# Mutations in a minibinder against UPF0122 protein GX930_02095

The target is the bacterial UPF0122 protein GX930_02095.

Target sequence: MIEKLARMAMLYDFYGQLLTAKQQRMMELFYHDDLSLSEIAQEYGISRQAVYDILKRTEKILEGYERKLQLLEKFQEQEKRIARIRELVILTQETRNLDYLSHISAIIQEINELERK

Starting binder sequence: SKAERELRSAISWAKNSPASPKEKLAALFKKLQPFLEDAHRNAGEAESEEEEDEEEERHQKLISSAVEVIEELLKEQAELDSQ

All structures and binding outcomes here are computational estimates, and none has been measured.

## The binder's second and third helices

Can you tell whether Q60R improves or worsens predicted binding to the target? It worsens it greatly. In the starting design, Q60 on the binder's third helix forms a hydrogen bond with target Y65. With arginine there, the binder cannot be placed reliably on the target. A long, positive side chain may fit poorly so near target R57, and Q60 stays.

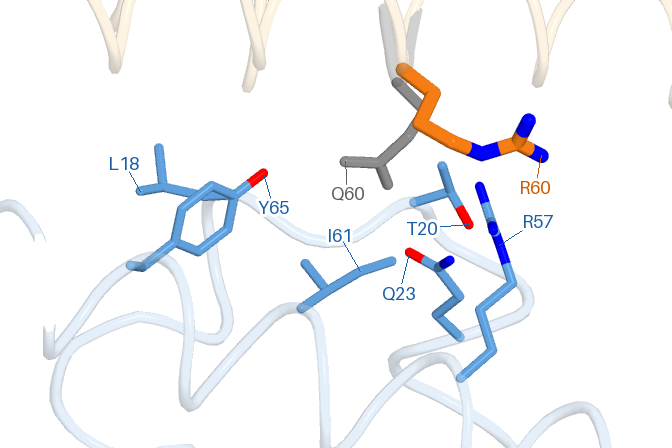
Q60R laid onto the earlier pose, with the old side chain gray, the new one orange and target residues, including R57, I61 and Y65, blue. The close-ups each come from a single predicted structure, whose polar contacts are dashed; the text counts only contacts that most of the models share.

Would H40E be expected to compromise the binder's hold on the target? Yes, severely, and it is dropped. H40, on the binder's second helix, rests against target Q17, A21 and Q24 and hydrogen-bonds to Q24 and the backbone of L19. The variant has no dependable bound structure. Glutamate adds a negative charge and cannot donate hydrogen bonds as histidine can, either of which might matter.

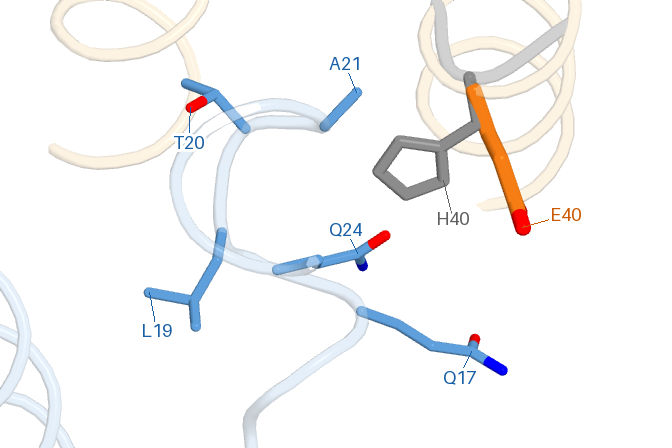
H40E overlaid on the earlier pose, beside target Q17, L19, A21 and Q24.

Does V67L render the binder less effective in the predictions? Yes, less effective, so valine stays. V67, on the binder's third helix, nestles against target Y65 and L69, while the leucine variant finds no clear placement. Both side chains are hydrophobic, which suggests that the trouble lies in leucine's extra length or different branching.

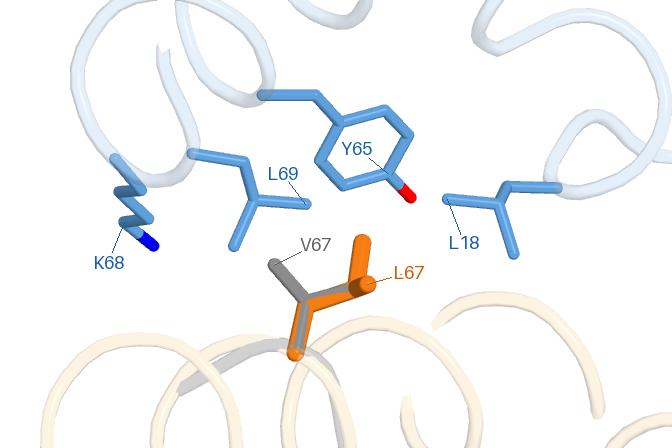
V67L superimposed on the earlier pose, among target L18, Y65, K68 and L69.

Hypothetically, would L36V make this binder worse or better at binding? Neither, by prediction, and the mutation is not kept. L36 on the binder's second helix leans on target Q17 and L18, which the shorter valine only grazes. Elsewhere, binder E52 gains a salt bridge to target K22, while binder E56 leaves K22 for a hydrogen bond to target Q23 and a salt bridge to target R57. These gains may offset the thinner packing.

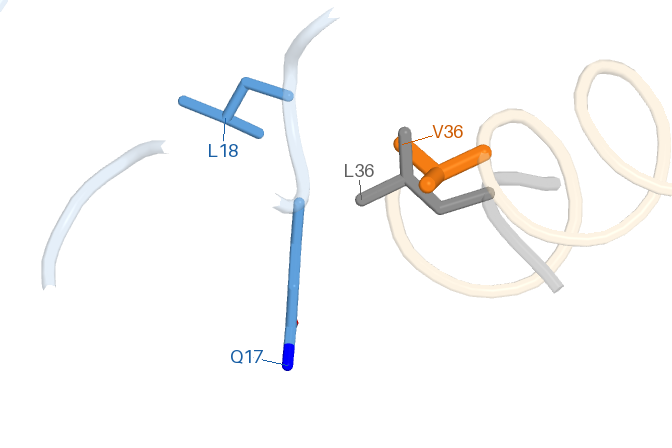
L36V next to target Q17 and L18.

Does D81N improve or worsen computed binding? It worsens it by a wide margin. D81, near the end of the binder's third helix, lies against K117, the target's last residue. Asparagine keeps roughly the same shape without the charge, and no trustworthy complex emerges. Lost attraction to the lysine could contribute, but this peripheral contact hardly explains so large an effect. D81 stays.

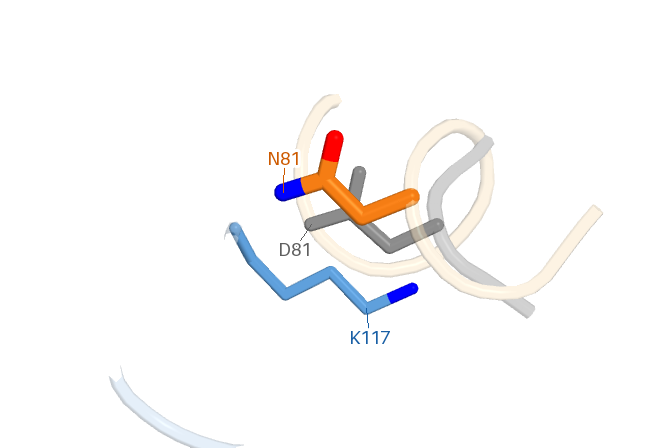
D81N laid onto the earlier pose, with target K117.

Is H40Y likely to compromise the modelled hold on the target? Yes, it is predicted to weaken it. Histidine's hydrogen bonds to target L19 and Q24 give way to an uncertain placement of the whole binder. Tyrosine keeps an aromatic ring, but it is bulkier and may hold its hydroxyl too far out for those partners. The starting sequence remains the best design so far.

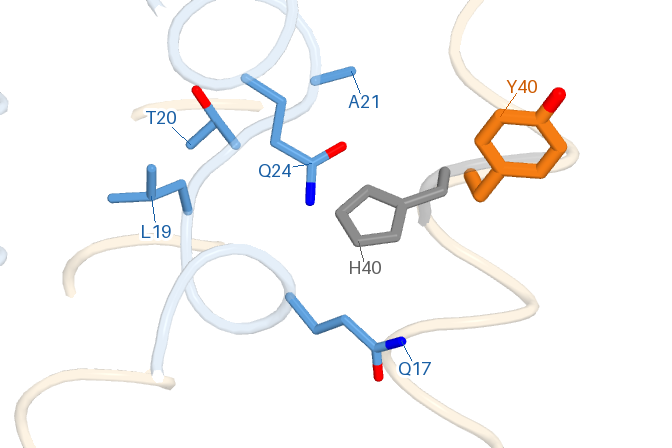
H40Y overlaid on the earlier pose, near target Q17, L19, A21 and Q24.

## Around target L18, Y65 and K68

Does E68D make the binder less effective at binding the target? No, it is predicted to be more effective. E68 on the binder's third helix only brushes target K68, whereas D68 forms a salt bridge with it. The charge is unchanged, so the shorter side chain probably positions its carboxylate better for the lysine. E68D is carried forward.

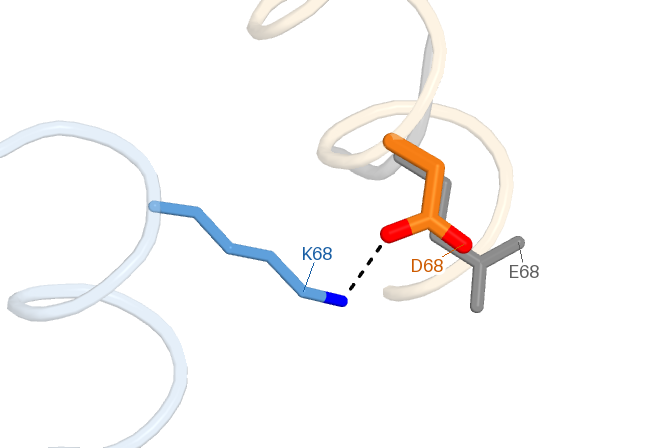
Binder mutation E68D opposite target K68.

Would Q60H make predicted binding worse or better? Better, and it joins D68 in the best design so far. Just before this step, binder Q60 touches target I61 and hydrogen-bonds to target Y65. Histidine does the same and also packs against Y65, so a compact polar ring seems to suit a site where arginine fares badly. Elsewhere, binder L36 picks up target Q17, binder E52 pairs with target K22, and binder E56 trades its contact with K22 for a hydrogen bond to target Q23.

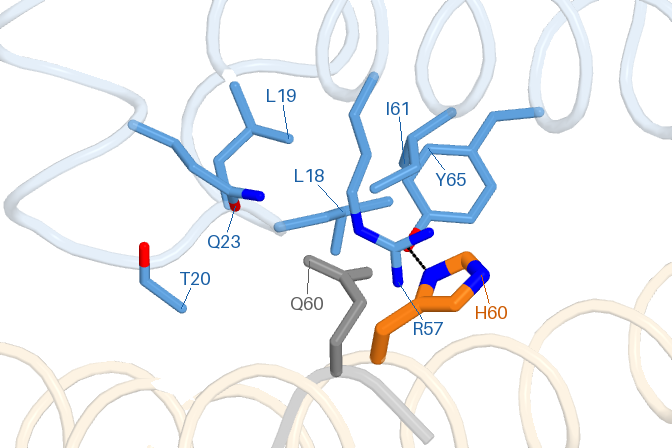
Q60H with nearby target residues, including L19, R57, I61 and Y65.

Can you tell whether L36V, now alongside binder D68 and H60, improves or worsens binding? It worsens it in this prediction, so leucine stays. As before, valine scarcely reaches target Q17 and L18, against which leucine sits. This time nothing is gained elsewhere, which may expose the cost of the shorter side chain. A mutation that is neutral in one design need not be neutral in another.

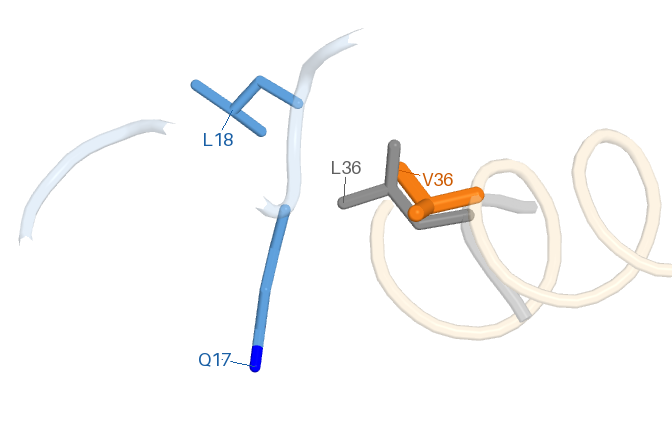
L36V beside target Q17 and L18.

Would E71A be likely to loosen the binder's hold? No, the hold is predicted to tighten, and E71A is carried forward. On the binder's third helix, glutamate and alanine both lie against target K68, and the glutamate has no salt bridge to lose. With alanine, binder D68 also packs against that lysine, and binder E56 against target R57. The small, helix-favoring residue may leave the lysine room to settle beside D68.

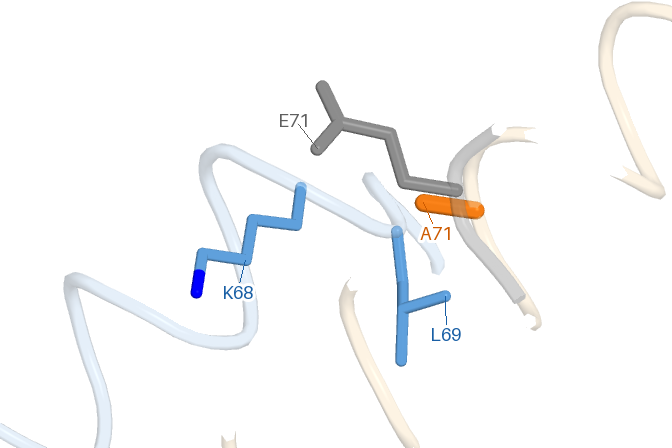
E71A with target K68 and L69.

Does A71Y render the binder less effective, as modelled? Yes, far less effective, and alanine is retained. Tyrosine touches target K68 just as alanine does, so the contacts alone do not explain the drop. Crowding by the large ring is a plausible cause, and would agree with alanine also outperforming glutamate here.

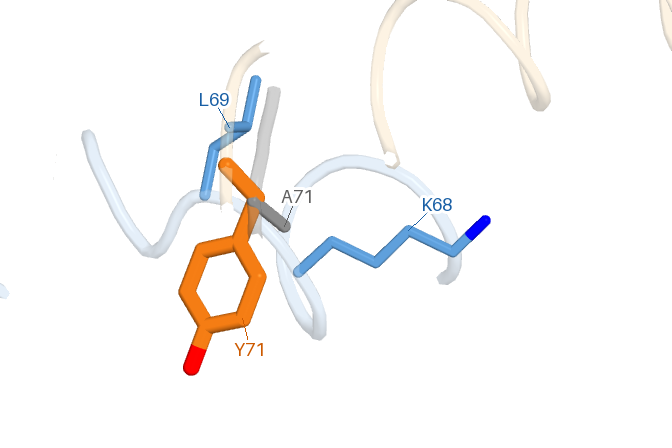
A71Y next to target K68 and L69.

## Along the target's L19–T20 loop and its neighbors

Hypothetically, would E52K leave the binder worse or better at binding? Worse, according to the prediction, so E52 stays. This glutamate on the binder's third helix forms a salt bridge with target K22, whereas lysine finds no lasting partner and presumably repels K22. Packing is also lost between binder E56 and target R57, and between binder H60 and target Y65.

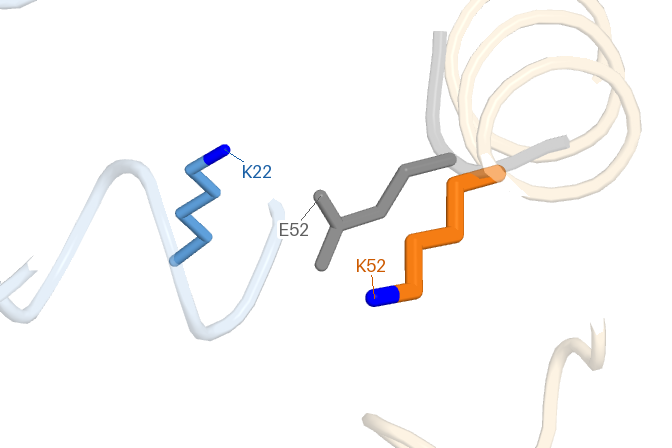
E52K with target K22.

Can you say whether H59T improves or worsens computed binding? It worsens it sharply and is discarded. H59 on the binder's third helix hydrogen-bonds to the backbone of target L18 and lies across target L19 and T20. Threonine makes no consistent contact, probably because it is too short to reach the loop. Binder E56 also loses its hydrogen bond to target Q23, along with its packing and salt bridge with target R57.

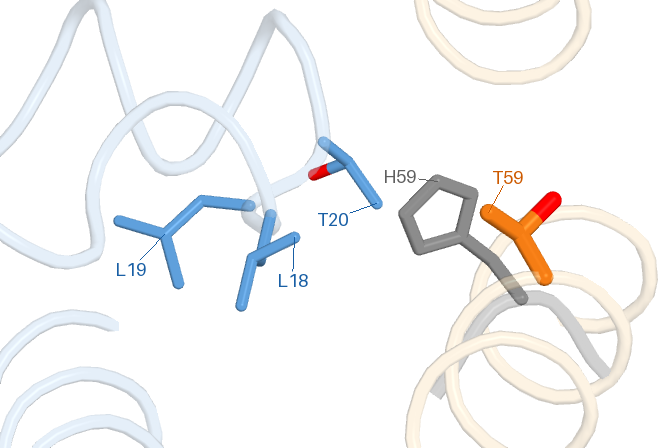
H59T beside target L18, L19 and T20.

Would H59F compromise the expected hold on the target? That is unlikely, as the predicted hold stays about the same. Phenylalanine gives up the backbone hydrogen bond but covers target L18, L19 and T20. Set beside threonine, this suggests that a ring filling the space matters more than that particular bond.

Other contacts shift both ways. Binder H40 gains packing with target Q17 and Q24, and binder H60 moves its packing from target Y65 to L19. Target R57 loses its packing with binder E56 and its salt bridge with binder E57. With no net gain, H59 stays.

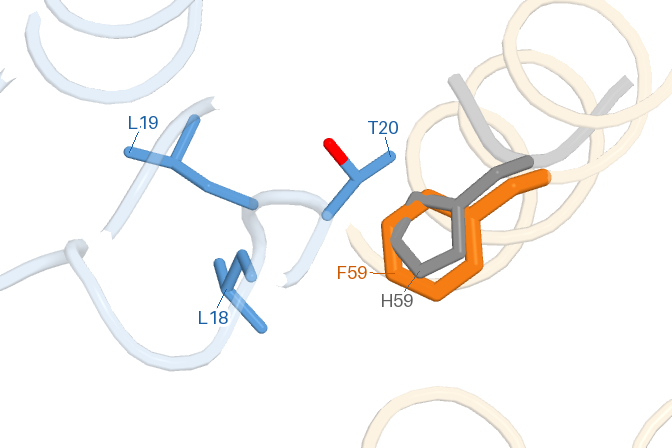
H59F beside target L18, L19 and T20.

Does I63T make the binder less effective in the modelled complex? No, it is about equally effective. I63 on the binder's third helix makes nonpolar contact with target L18 and Y65, while threonine instead hydrogen-bonds to Y65. Tyrosine offers both a ring and a hydroxyl, and one kind of contact apparently compensates for the other. The best design so far keeps I63.

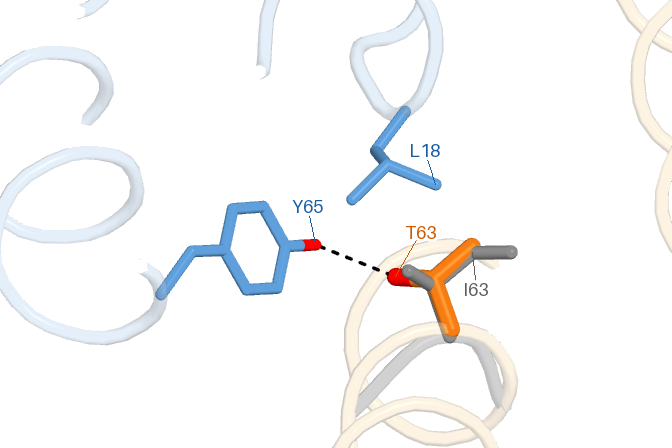
I63T with target L18 and Y65.

Would A43V make this binder's predicted binding worse or better? Neither, and it is not adopted. A43, in a binder loop, only skims target A21. Valine sits more fully against it, and binder H40 gains contact with target Q24. The added packing may be too peripheral to make a difference.

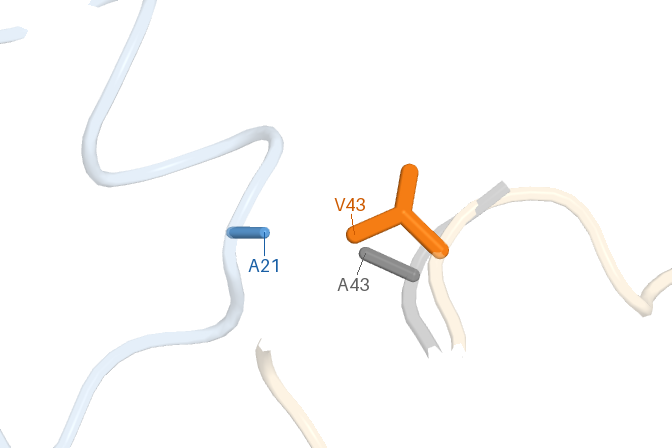
A43V next to target A21.

Can you tell whether H40R improves or worsens binding to the target? Neither, as it looks neutral in the prediction, and H40 stays. In the best design so far, binder H40 simply rests on target A21, without the hydrogen bonds it makes in the starting design. Arginine only brushes target Q24, and the salt bridge between binder E57 and target R57 is lost. The position may matter less by now, or arginine may be easier to accommodate than glutamate or tyrosine. Because those are tested in a different design, the question stays open.

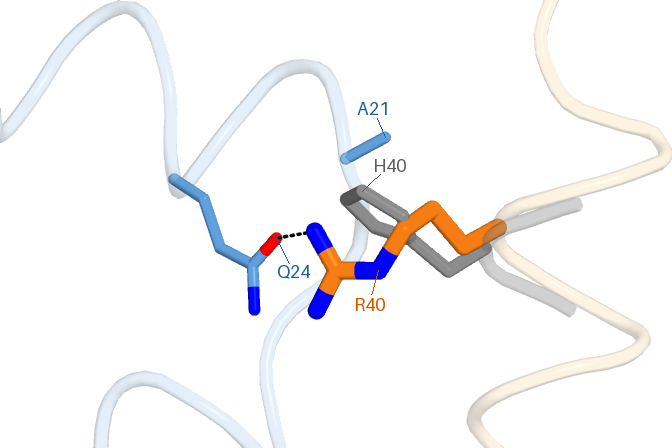
H40R with target A21 and Q24.

## The interface as a whole

The best design overall carries Q60H, E68D and E71A, and its predicted binding is far better than that of the start. Its interface is modelled with confidence.

Final binder sequence: SKAERELRSAISWAKNSPASPKEKLAALFKKLQPFLEDAHRNAGEAESEEEEDEEEERHHKLISSAVDVIAELLKEQAELDSQ

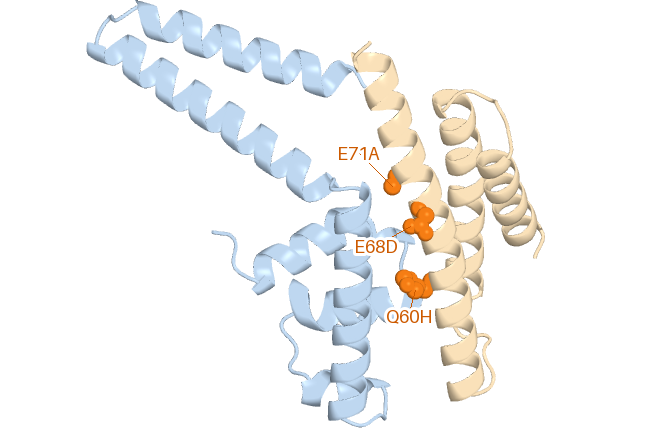
The final complex, with the target pale blue, the binder pale orange and the side chains that differ from the start as orange spheres.

The predictions favor a binder whose third helix carries most of the interface. At its center they favor a ring at binder position 59, histidine or phenylalanine, over target L18, L19 and T20, and histidine at binder position 60 against target I61 and Y65. Hydrophobic side chains of the appropriate size support these: binder L36 against target Q17 and L18, and binder V67 against target Y65, K68 and L69.

Around that center, acidic residues meet the target's positive charges. Binder E52 pairs with target K22, and binder D68 with target K68, preferably beside a small alanine at binder position 71. Binder E56 and E57 pair with target R57, though neither is tested directly. Binder positions 43 and 63 are more forgiving, accepting valine and threonine respectively, and position 40 accepts arginine in the final design.

The predictions disfavor threonine at binder position 59, arginine at 60, lysine at 52, leucine at 67 and tyrosine at 71, as well as valine at 36 once H60 and D68 are present. In the starting design they also disfavor glutamate or tyrosine at 40 and, for unclear reasons, asparagine at 81.